# A nanobody on the helical face of a phage head-to-tail adaptor

The binder covered a mostly helical surface of the head-to-tail adaptor from an unclassified Caudoviricetes virus, where polar and basic side chains lie beside a tyrosine and several aliphatic residues. All structures and binding effects described here were computed, and none was measured.

Target, possibly one domain of the full protein: MHYFPNHVVTVVEAEIAAIKSTLARPEGEDVSRMARQRAASMLTRGEIESHEYPSAVIGQARDLLIEDRRKGGPAWCVFRQEWRVRVLQA

Starting nanobody: QVQLVESGGGLVQAGGSLRLSCAASGSILSINIMGWYRQAPGKQRELVAAISNDGSTDYADSVKGRFTISRDNAKNTVYLQMNSLKPGDTAVYYCNLKDLTLLSVPEYWGQGTQVTVSS

This is the structural model for those sequences.
């Protein structure tokens, strides 16, 4: 059961949505590929189950975007834009 | 659609070796996990070995040191080298492919190949 008004979006939810949007864009393809590969290795080794794969991809992508930020990379630039828009709407 | 075709099963004496192959065809993403499961009569299907496209592997404890999984990414083909076979390895062996999209894991199975280990 969800009580919160429909205009209330948490910062956490905005971050996740921005990550997903970034991963779907060309600028995010390298991050997407690396995140999926890390999650695939976790799944292969039994560290996660198949239903946990989407969350693992998001978590790995977050870590990779932080590293991309340090390098001034294109995925971070897109993510920042996507995140800023979603946070302002919250 | 993805199709998986297993081959290489058969009858072998205990202590012997077999090599299973599974060729995948169809629309398959570059990031995927292929593997082998087995099911003996009256038992649940169990993981034998899995390998991702980057070479990461996992094995059931009961086969470690005896079985080796490998793959040829260009051919989307996975292999299972089974050495030091025991009667307890008798089962139908199924090839499995998990295709790893952005946020989902479509899964495909082969029809299975019989491995029978006689004492």
């Amino acid at each position: 059961m969800h009580y919160f008004p429909n205009h209330v979006v948490t910062v956490v939810e905005a971050e996740i949505a921005a990550i997903k949007s970034t991963l779907a864009r060309p600028e995010g393809e390298d991050v997407s590929r690396m995140a999926r590969q890390r999650a695939a290795s976790m799944l292969t080794r039994g560290e996660i189950e198949s239903h946990e794969y989407p969350s693992a991809v998001i978590g790995q992508a977050r870590d990779l975007l932080i590293e991309d930020r340090r390098k001034g990379g294109p995925a971070w630039c897109v993510f920042r834009q996507e995140w800023r828009v979603r946070v302002l709407q919250a | 659609q993805v199709q998986l075709v297993e081959s290489g099963g058969g009858l072998v004496q205990a202590g012997g070796s077999l090599r299973l192959s599974c060729a995948a065809s169809g629309s398959i993403l570059s990031i995927n996990i292929m593997g082998w499961y087995r099911q003996a009569p009256g038992k649940q299907r169990e993981l034998v070995a899995a390998i991702s496209n980057d070479g990461s592997t996992d094995y059931a404890d009961s086969v470690k040191g005896r079985f080796t999984i490998s793959r040829d990414n260009a051919k989307n083909t996975v292999y299972l080298q089974m050495n030091s076979l025991k009667p307890g390895d008798t089962a139908v062996y199924y090839c499995n492919l998990k295709d790893l999209t952005l946020l989902s894991v479509p899964e495909y199975w082969g029809q299975g190949t019989q491995v029978t280990v006689s004492s």

Numbering runs sequentially along each chain rather than by an antibody scheme. In the starting model, the binder's CDR1 lay across the target helix carrying Arg33 to Thr44, CDR2 met that helix from Gln37 to Arg45, and CDR3 reached toward target Lys20, Leu23 and the stretch from Tyr53 to Ile58. Each round mutated the running best, initially the starting nanobody, and was compared with it. Mutated positions always belong to the binder.

## CDR2 and the neighbouring loops

Round 1 combined S52T and K98Q. Ser52 had grazed target Gln37, Ser41 and Thr44, while Lys98 had lain just within reach of target Leu43 and Ser50. The modelled interface deteriorated sharply, leaving no reliable pose. Such faint contacts did not explain the loss, and neither mutation could be singled out.

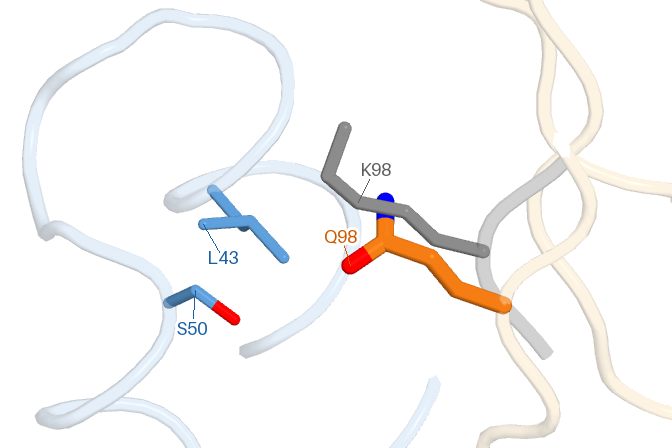
K98Q beside target Leu43 and Ser50, with the old side chain gray, the new one orange and target residues blue, as in the other close-ups. These views use one predicted model apiece and draw its polar contacts as dashes; the discussion ignores those that don't recur across predictions.

Round 2 introduced I31F and L100P. Ile31 had packed against target Arg33, Arg36 and Gln37. Leu100 had rested on target Ala40 and Tyr53, with a backbone hydrogen bond to target Arg36. The pair was predicted to be very harmful, and the binder could not be placed with confidence. Proline may have distorted the bonded backbone, or phenylalanine may have crowded the helix.

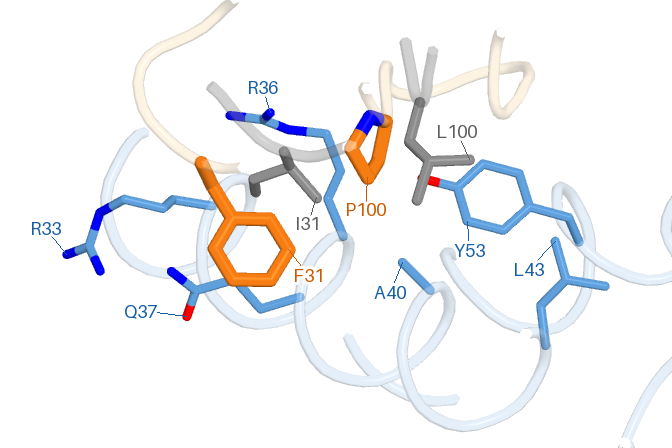
L100P and I31F among target Arg33, Arg36, Gln37, Ala40 and Tyr53.

In round 3, S52R came with S104N. Ser52 sat lightly against target Gln37, Ser41 and Thr44, and Ser104 brushed target Tyr53. The modelled interface deteriorated badly. No dependable pose remained. Arginine might not have fitted where a serine lay so near the helix, although the asparagine could also have been responsible.

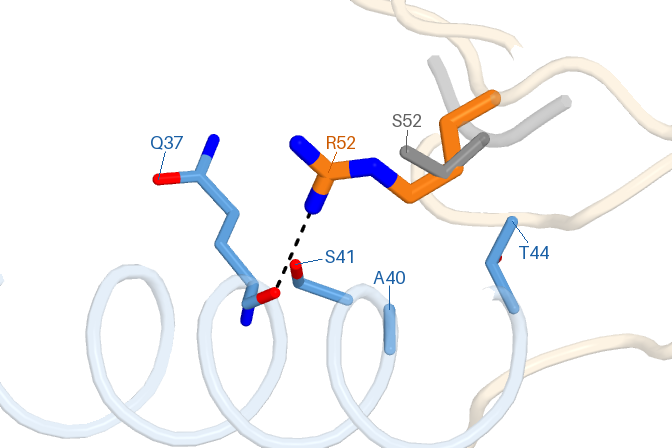
S52R near target Gln37, Ala40, Ser41 and Thr44.

Round 4 made S104V alone, replacing the CDR3 serine at the edge of target Tyr53. This was predicted to be strongly harmful, with no settled binding position. The slight original contact offered little explanation, but the serine's hydroxyl may have mattered to the loop itself.

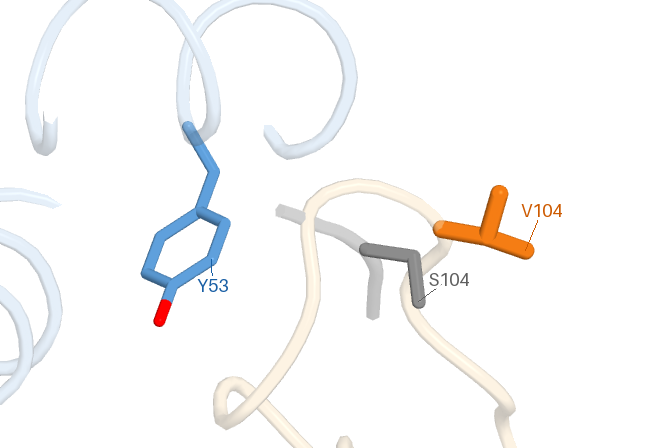
S104V near target Tyr53, overlaid on the earlier design's pose.

Round 5 brought I51H to a CDR2 residue that only skimmed target Thr44. A severe deterioration of the modelled interface followed, and the pose became uncertain. This isoleucine usually points into a nanobody's core, so a polar ring may have disturbed the support for CDR2.

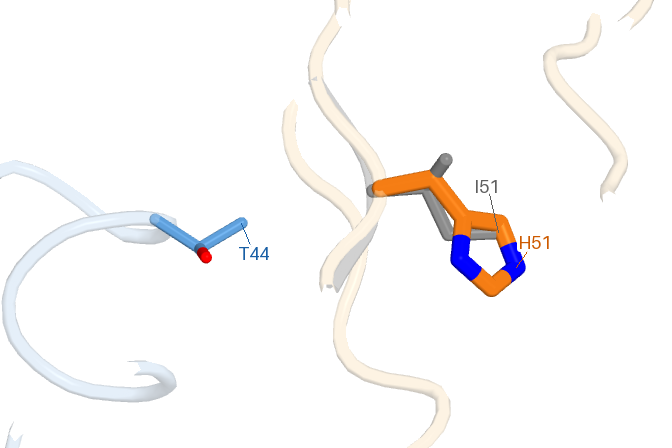
I51H near target Thr44, overlaid on the earlier design's pose.

The mutation in round 6 was D54N. Asp54 had hydrogen-bonded to target Gln37 and Ser41 and also packed against that glutamine. Despite the similar shape, asparagine was predicted to be very harmful and gave no trustworthy pose. It removes the charge and swaps an acceptor for a donor, which may have upset the hydrogen bonds on which this version of CDR2 relied.

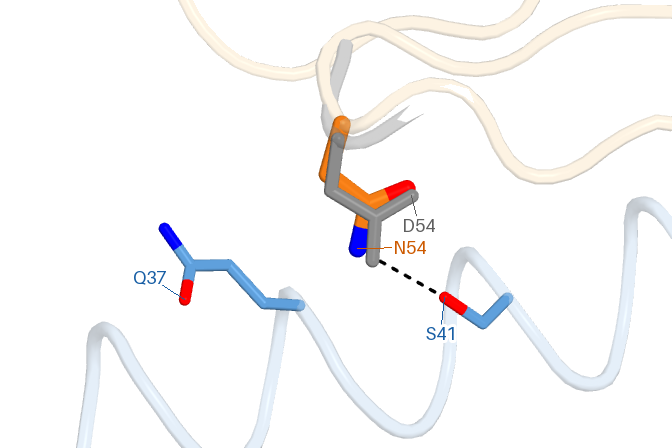
D54N beside target Gln37 and Ser41.

## The middle of the helix and the CDR3 tip

Round 7 paired I33V with T57E. Ile33 had covered target Ala40, Leu43 and Thr44, whereas Thr57 had scarcely reached target Thr44 and Arg45. The pair was predicted to be harmless, with no clear gain, and was not carried forward. Val33 kept target Ala40 and Thr44 but lost Leu43, and Glu57 stayed peripheral. A smaller branched hydrophobe apparently preserved enough packing.

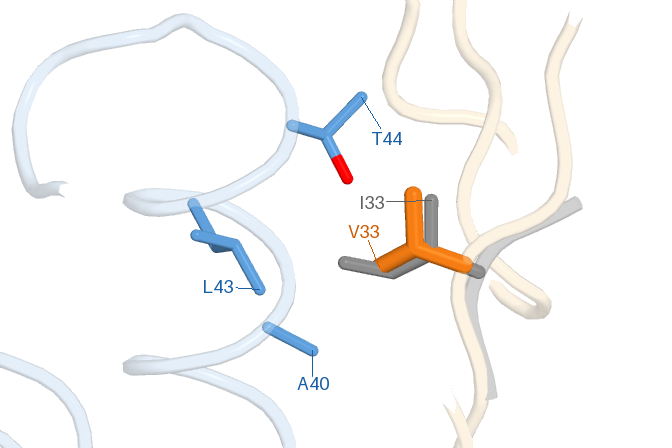
I33V against target Ala40, Leu43 and Thr44.

Round 8 made K98R and L103W. Lys98 had been marginal to target Leu43 and Ser50, while Leu103 had packed against target Lys20, Pro54, Val57 and Ile58. The modelled interface improved, and this variant became the running best. Trp103 kept those partners and added target Leu23, while Arg98 remained as marginal as the lysine. Binder Leu102 also gained packing on target Arg36, and binder Val105 on target Leu43. The broad indole plausibly filled the largely nonpolar patch better, though the two mutations were not separated.

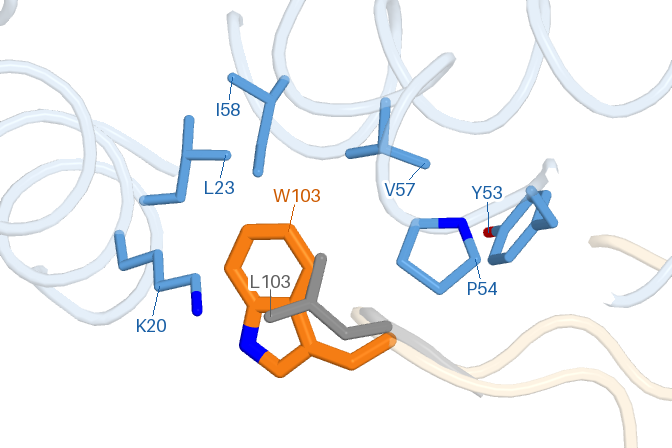
L103W among target Lys20, Leu23, Tyr53, Pro54, Val57 and Ile58.

Round 9 placed D54W and D58W in CDR2. In the running best, Asp54 hydrogen-bonded to target Ser41 and Asp58 lay against target Arg45. Together they were predicted to be highly harmful, and no convincing pose emerged. Two large rings may have been too much for this polar edge, and the first also removed a hydrogen-bonding carboxylate.

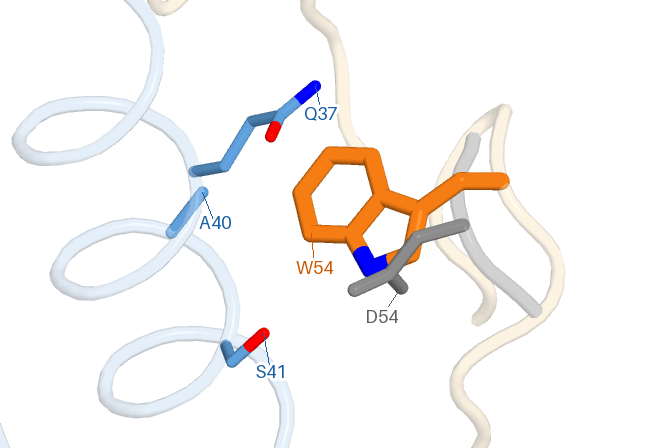
D54W near target Gln37, Ala40 and Ser41.

Round 10 combined I33V with W103G. Ile33 still covered target Ala40, Leu43 and Thr44, and Trp103 spanned target Lys20, Leu23, Pro54, Val57 and Ile58. The modelled interface deteriorated steeply, and the binder's placement was unresolved. Because Val33 had been tolerated in round 7, glycine was the likelier cause: it would leave the nonpolar patch uncovered and loosen the loop.

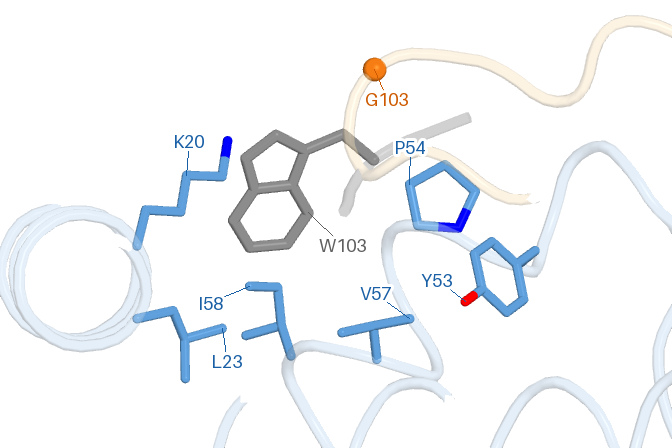
W103G facing target Lys20, Leu23, Pro54, Val57 and Ile58.

Round 11 tested L102A, at a leucine that packed against target Leu23 and Arg36. The prediction was of great harm, without a reliable pose. A methyl group was probably too short to bridge the target's leucine and the aliphatic stem of its arginine.

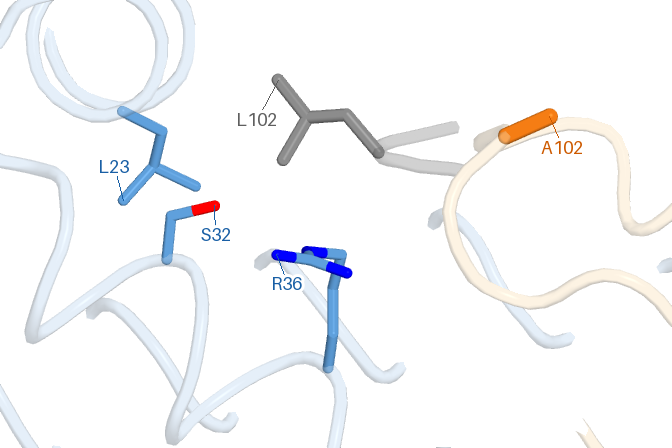
L102A near target Leu23, Ser32 and Arg36, overlaid on the earlier design's pose.

In round 12, I33H accompanied A50Q. Ile33 sat on target Ala40, Leu43 and Thr44, and Ala50 just reached that threonine. Here the modelled interface deteriorated heavily and the pose was left in doubt. Both replacements brought bulkier, polar groups toward a mostly nonpolar spot, and either might have pushed the binder off the helix.

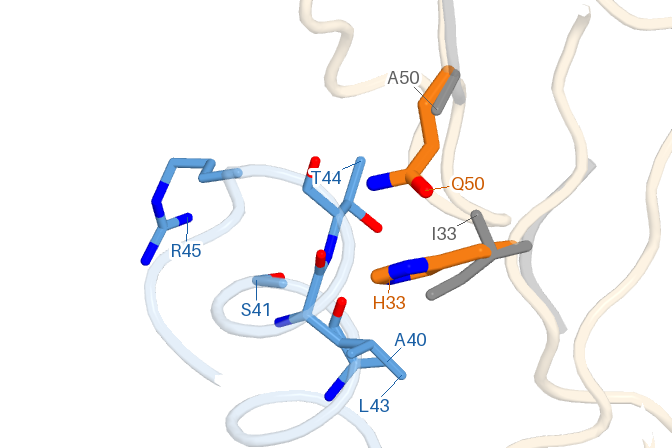
I33H and A50Q near target Ala40, Leu43 and Thr44, overlaid on the earlier design's pose.

Round 13 made L100I and L102Y. Leu100 had packed on target Ala40 and Tyr53 and bonded through its backbone to target Arg36, while Leu102 had touched target Leu23 and Arg36. The combination was predicted to be very harmful, yielding no credible placement. Branching next to the backbone at 100, or a large ring at 102, may have spoiled a close fit.

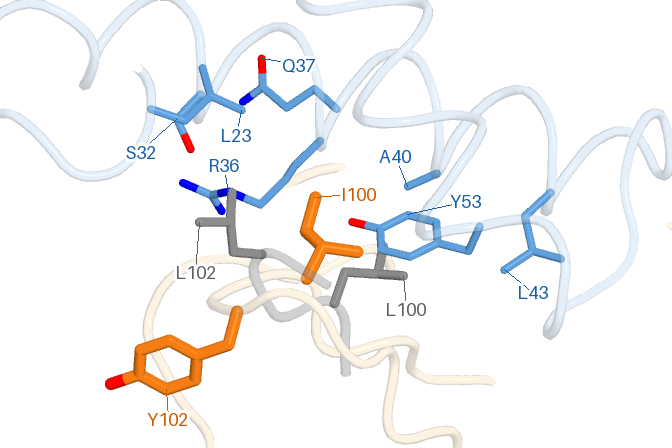
L100I and L102Y among target Leu23, Arg36, Ala40 and Tyr53.

## The Tyr53 hydrogen bond and the CDR2 edge

Round 14 introduced T101M, at a residue whose backbone hydrogen-bonded to target Tyr53. It was predicted to be helpful and joined the running best. Met101 kept the same bond and gained no new partner, so the contacts did not account for the benefit. An unbranched side chain may have suited the loop's conformation.

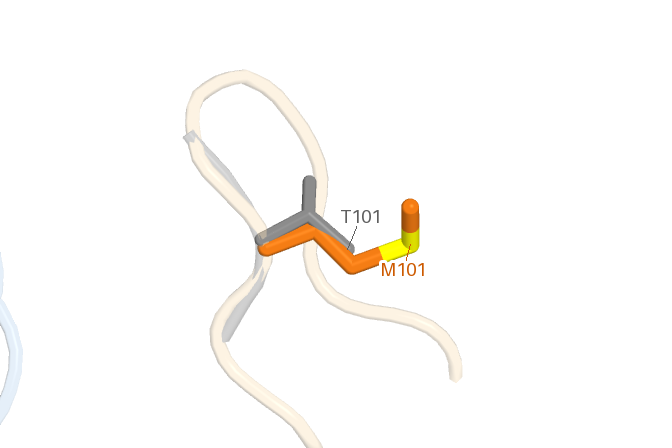
T101M, with no target residue close enough to be drawn.

Round 15 combined S56L and D58R. Ser56 had hydrogen-bonded to target Ser41, and Asp58 had packed against target Arg45. With this pair the modelled interface improved, giving a new running best. Leu56 packed on target Ser41, Thr44 and Arg45, and Arg58 on target Thr44 and Arg45. The hydrogen bonds from binder positions 54 and 56 to target Ser41 disappeared, as did the contact between binder Val105 and target Leu43. Broader packing at the end of the helix seemed to outweigh these losses, although neither mutation was tested alone.

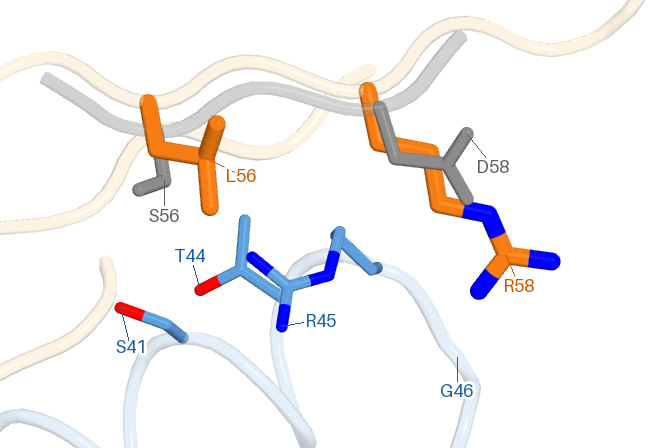
S56L and D58R beside target Ser41, Thr44, Arg45 and Gly46.

Round 16 followed with R58N, where the arginine lay on target Thr44 and Arg45. The modelled interface was essentially unchanged, and Arg58 stayed. Asn58 retained both contacts and added a hydrogen bond to the backbone of target Thr44. That suggested a positive charge was not required here, and that an extra bond at the edge need not bring a gain.

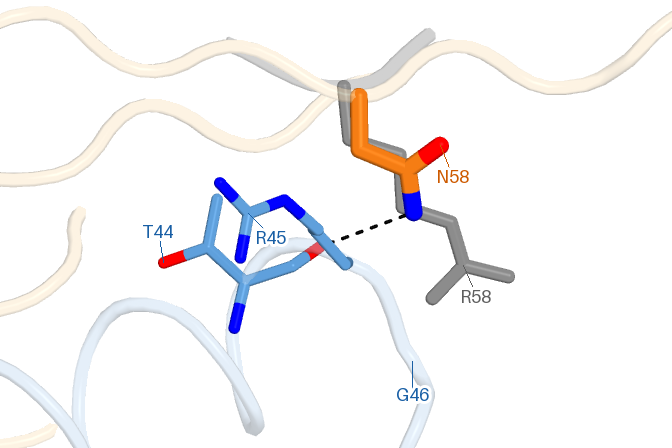
R58N beside target Thr44, Arg45 and Gly46.

Round 17 made D54E, at an aspartate that by then only grazed target Gln37 and Ser41. The mutation was predicted to be harmless but no better, and was not kept. Glu54 packed on target Gln37, and binder Ser52 settled against target Thr44. Unlike asparagine or tryptophan, glutamate preserved the charge, but the tolerance could equally have reflected the position's reduced role after round 15.

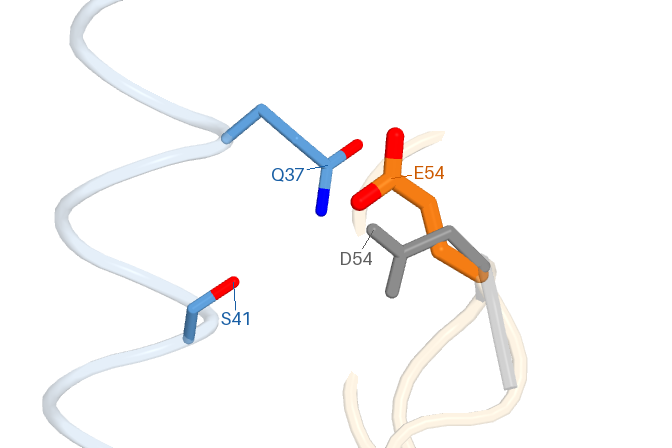
D54E near target Gln37 and Ser41.

## The flanks at Arg33 and Tyr53

Round 18 tried I31W, replacing the isoleucine that nestled against target Arg33, Arg36 and Gln37. The modelled interface deteriorated drastically, and no firm pose was found. The indole was probably too large to sit among these long side chains, a reading consistent with the phenylalanine in round 2.

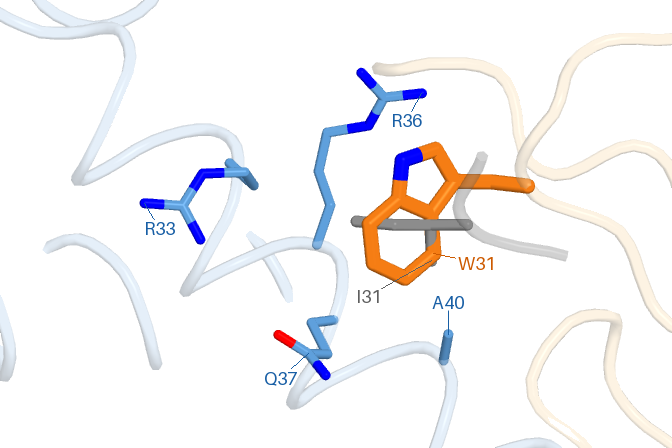
I31W near target Arg33, Arg36, Gln37 and Ala40.

Round 19 made S104T, at the serine bordering target Tyr53. This was predicted to be harmless, without an advantage, so Ser104 remained. Thr104 touched the tyrosine just as lightly. Threonine resembles valine in shape but keeps a hydroxyl, which hinted that this group mattered, although valine had been tested in an earlier background.

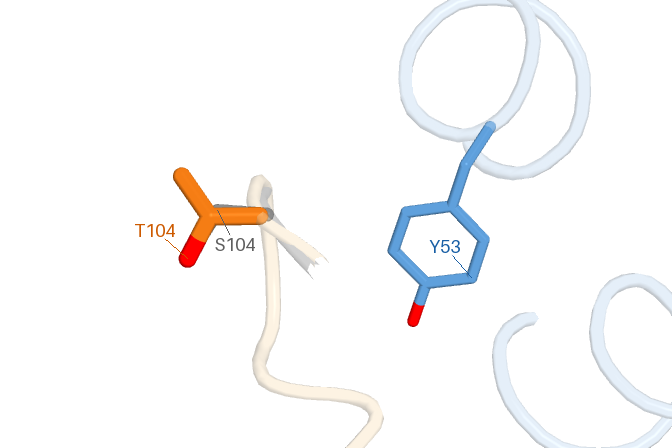
S104T near target Tyr53.

## The whole interface

The best design overall came from round 15 and carried S56L, D58R, K98R, T101M and L103W. Its modelled interface was greatly improved over the start, and its pose was predicted with confidence.

Final nanobody: QVQLVESGGGLVQAGGSLRLSCAASGSILSINIMGWYRQAPGKQRELVAAISNDGLTRYADSVKGRFTISRDNAKNTVYLQMNSLKPGDTAVYYCNLRDLMLWSVPEYWGQGTQVTVSS

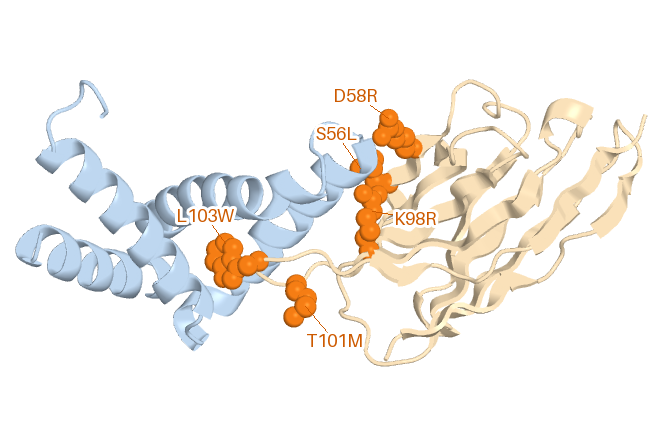
The final complex, with the target pale blue, the binder pale orange and the side chains that differ from the start as orange spheres.

## What this target wants from a binder

The predictions favored a hydrophobic CDR3. Binder Trp103 covered the patch formed by target Lys20, Leu23, Pro54, Val57 and Ile58, Leu102 bridged target Leu23 and Arg36, and Leu100 lay on target Ala40 and Tyr53, with Val105 also against that tyrosine. The backbone at binder positions 100 and 101 bonded to target Arg36 and Tyr53, and methionine was preferred to threonine at 101.

Along the helix, the models favored compact aliphatic side chains at binder positions 31 and 33, with binder Asn53 bonding to target Gln37. Near target Thr44 and Arg45, they favored leucine at binder position 56 together with arginine or asparagine at 58.

The predictions argued against shrinking binder Leu102 or Trp103, placing a large aromatic at 31, or putting histidine at 51. Replacing Leu100 or Ser52 also looked risky, though that evidence came only from paired mutations. The cautious choices were an acidic residue at 54 and a small hydroxyl-bearing one at 104, since even positions with little target contact could be decisive in the models.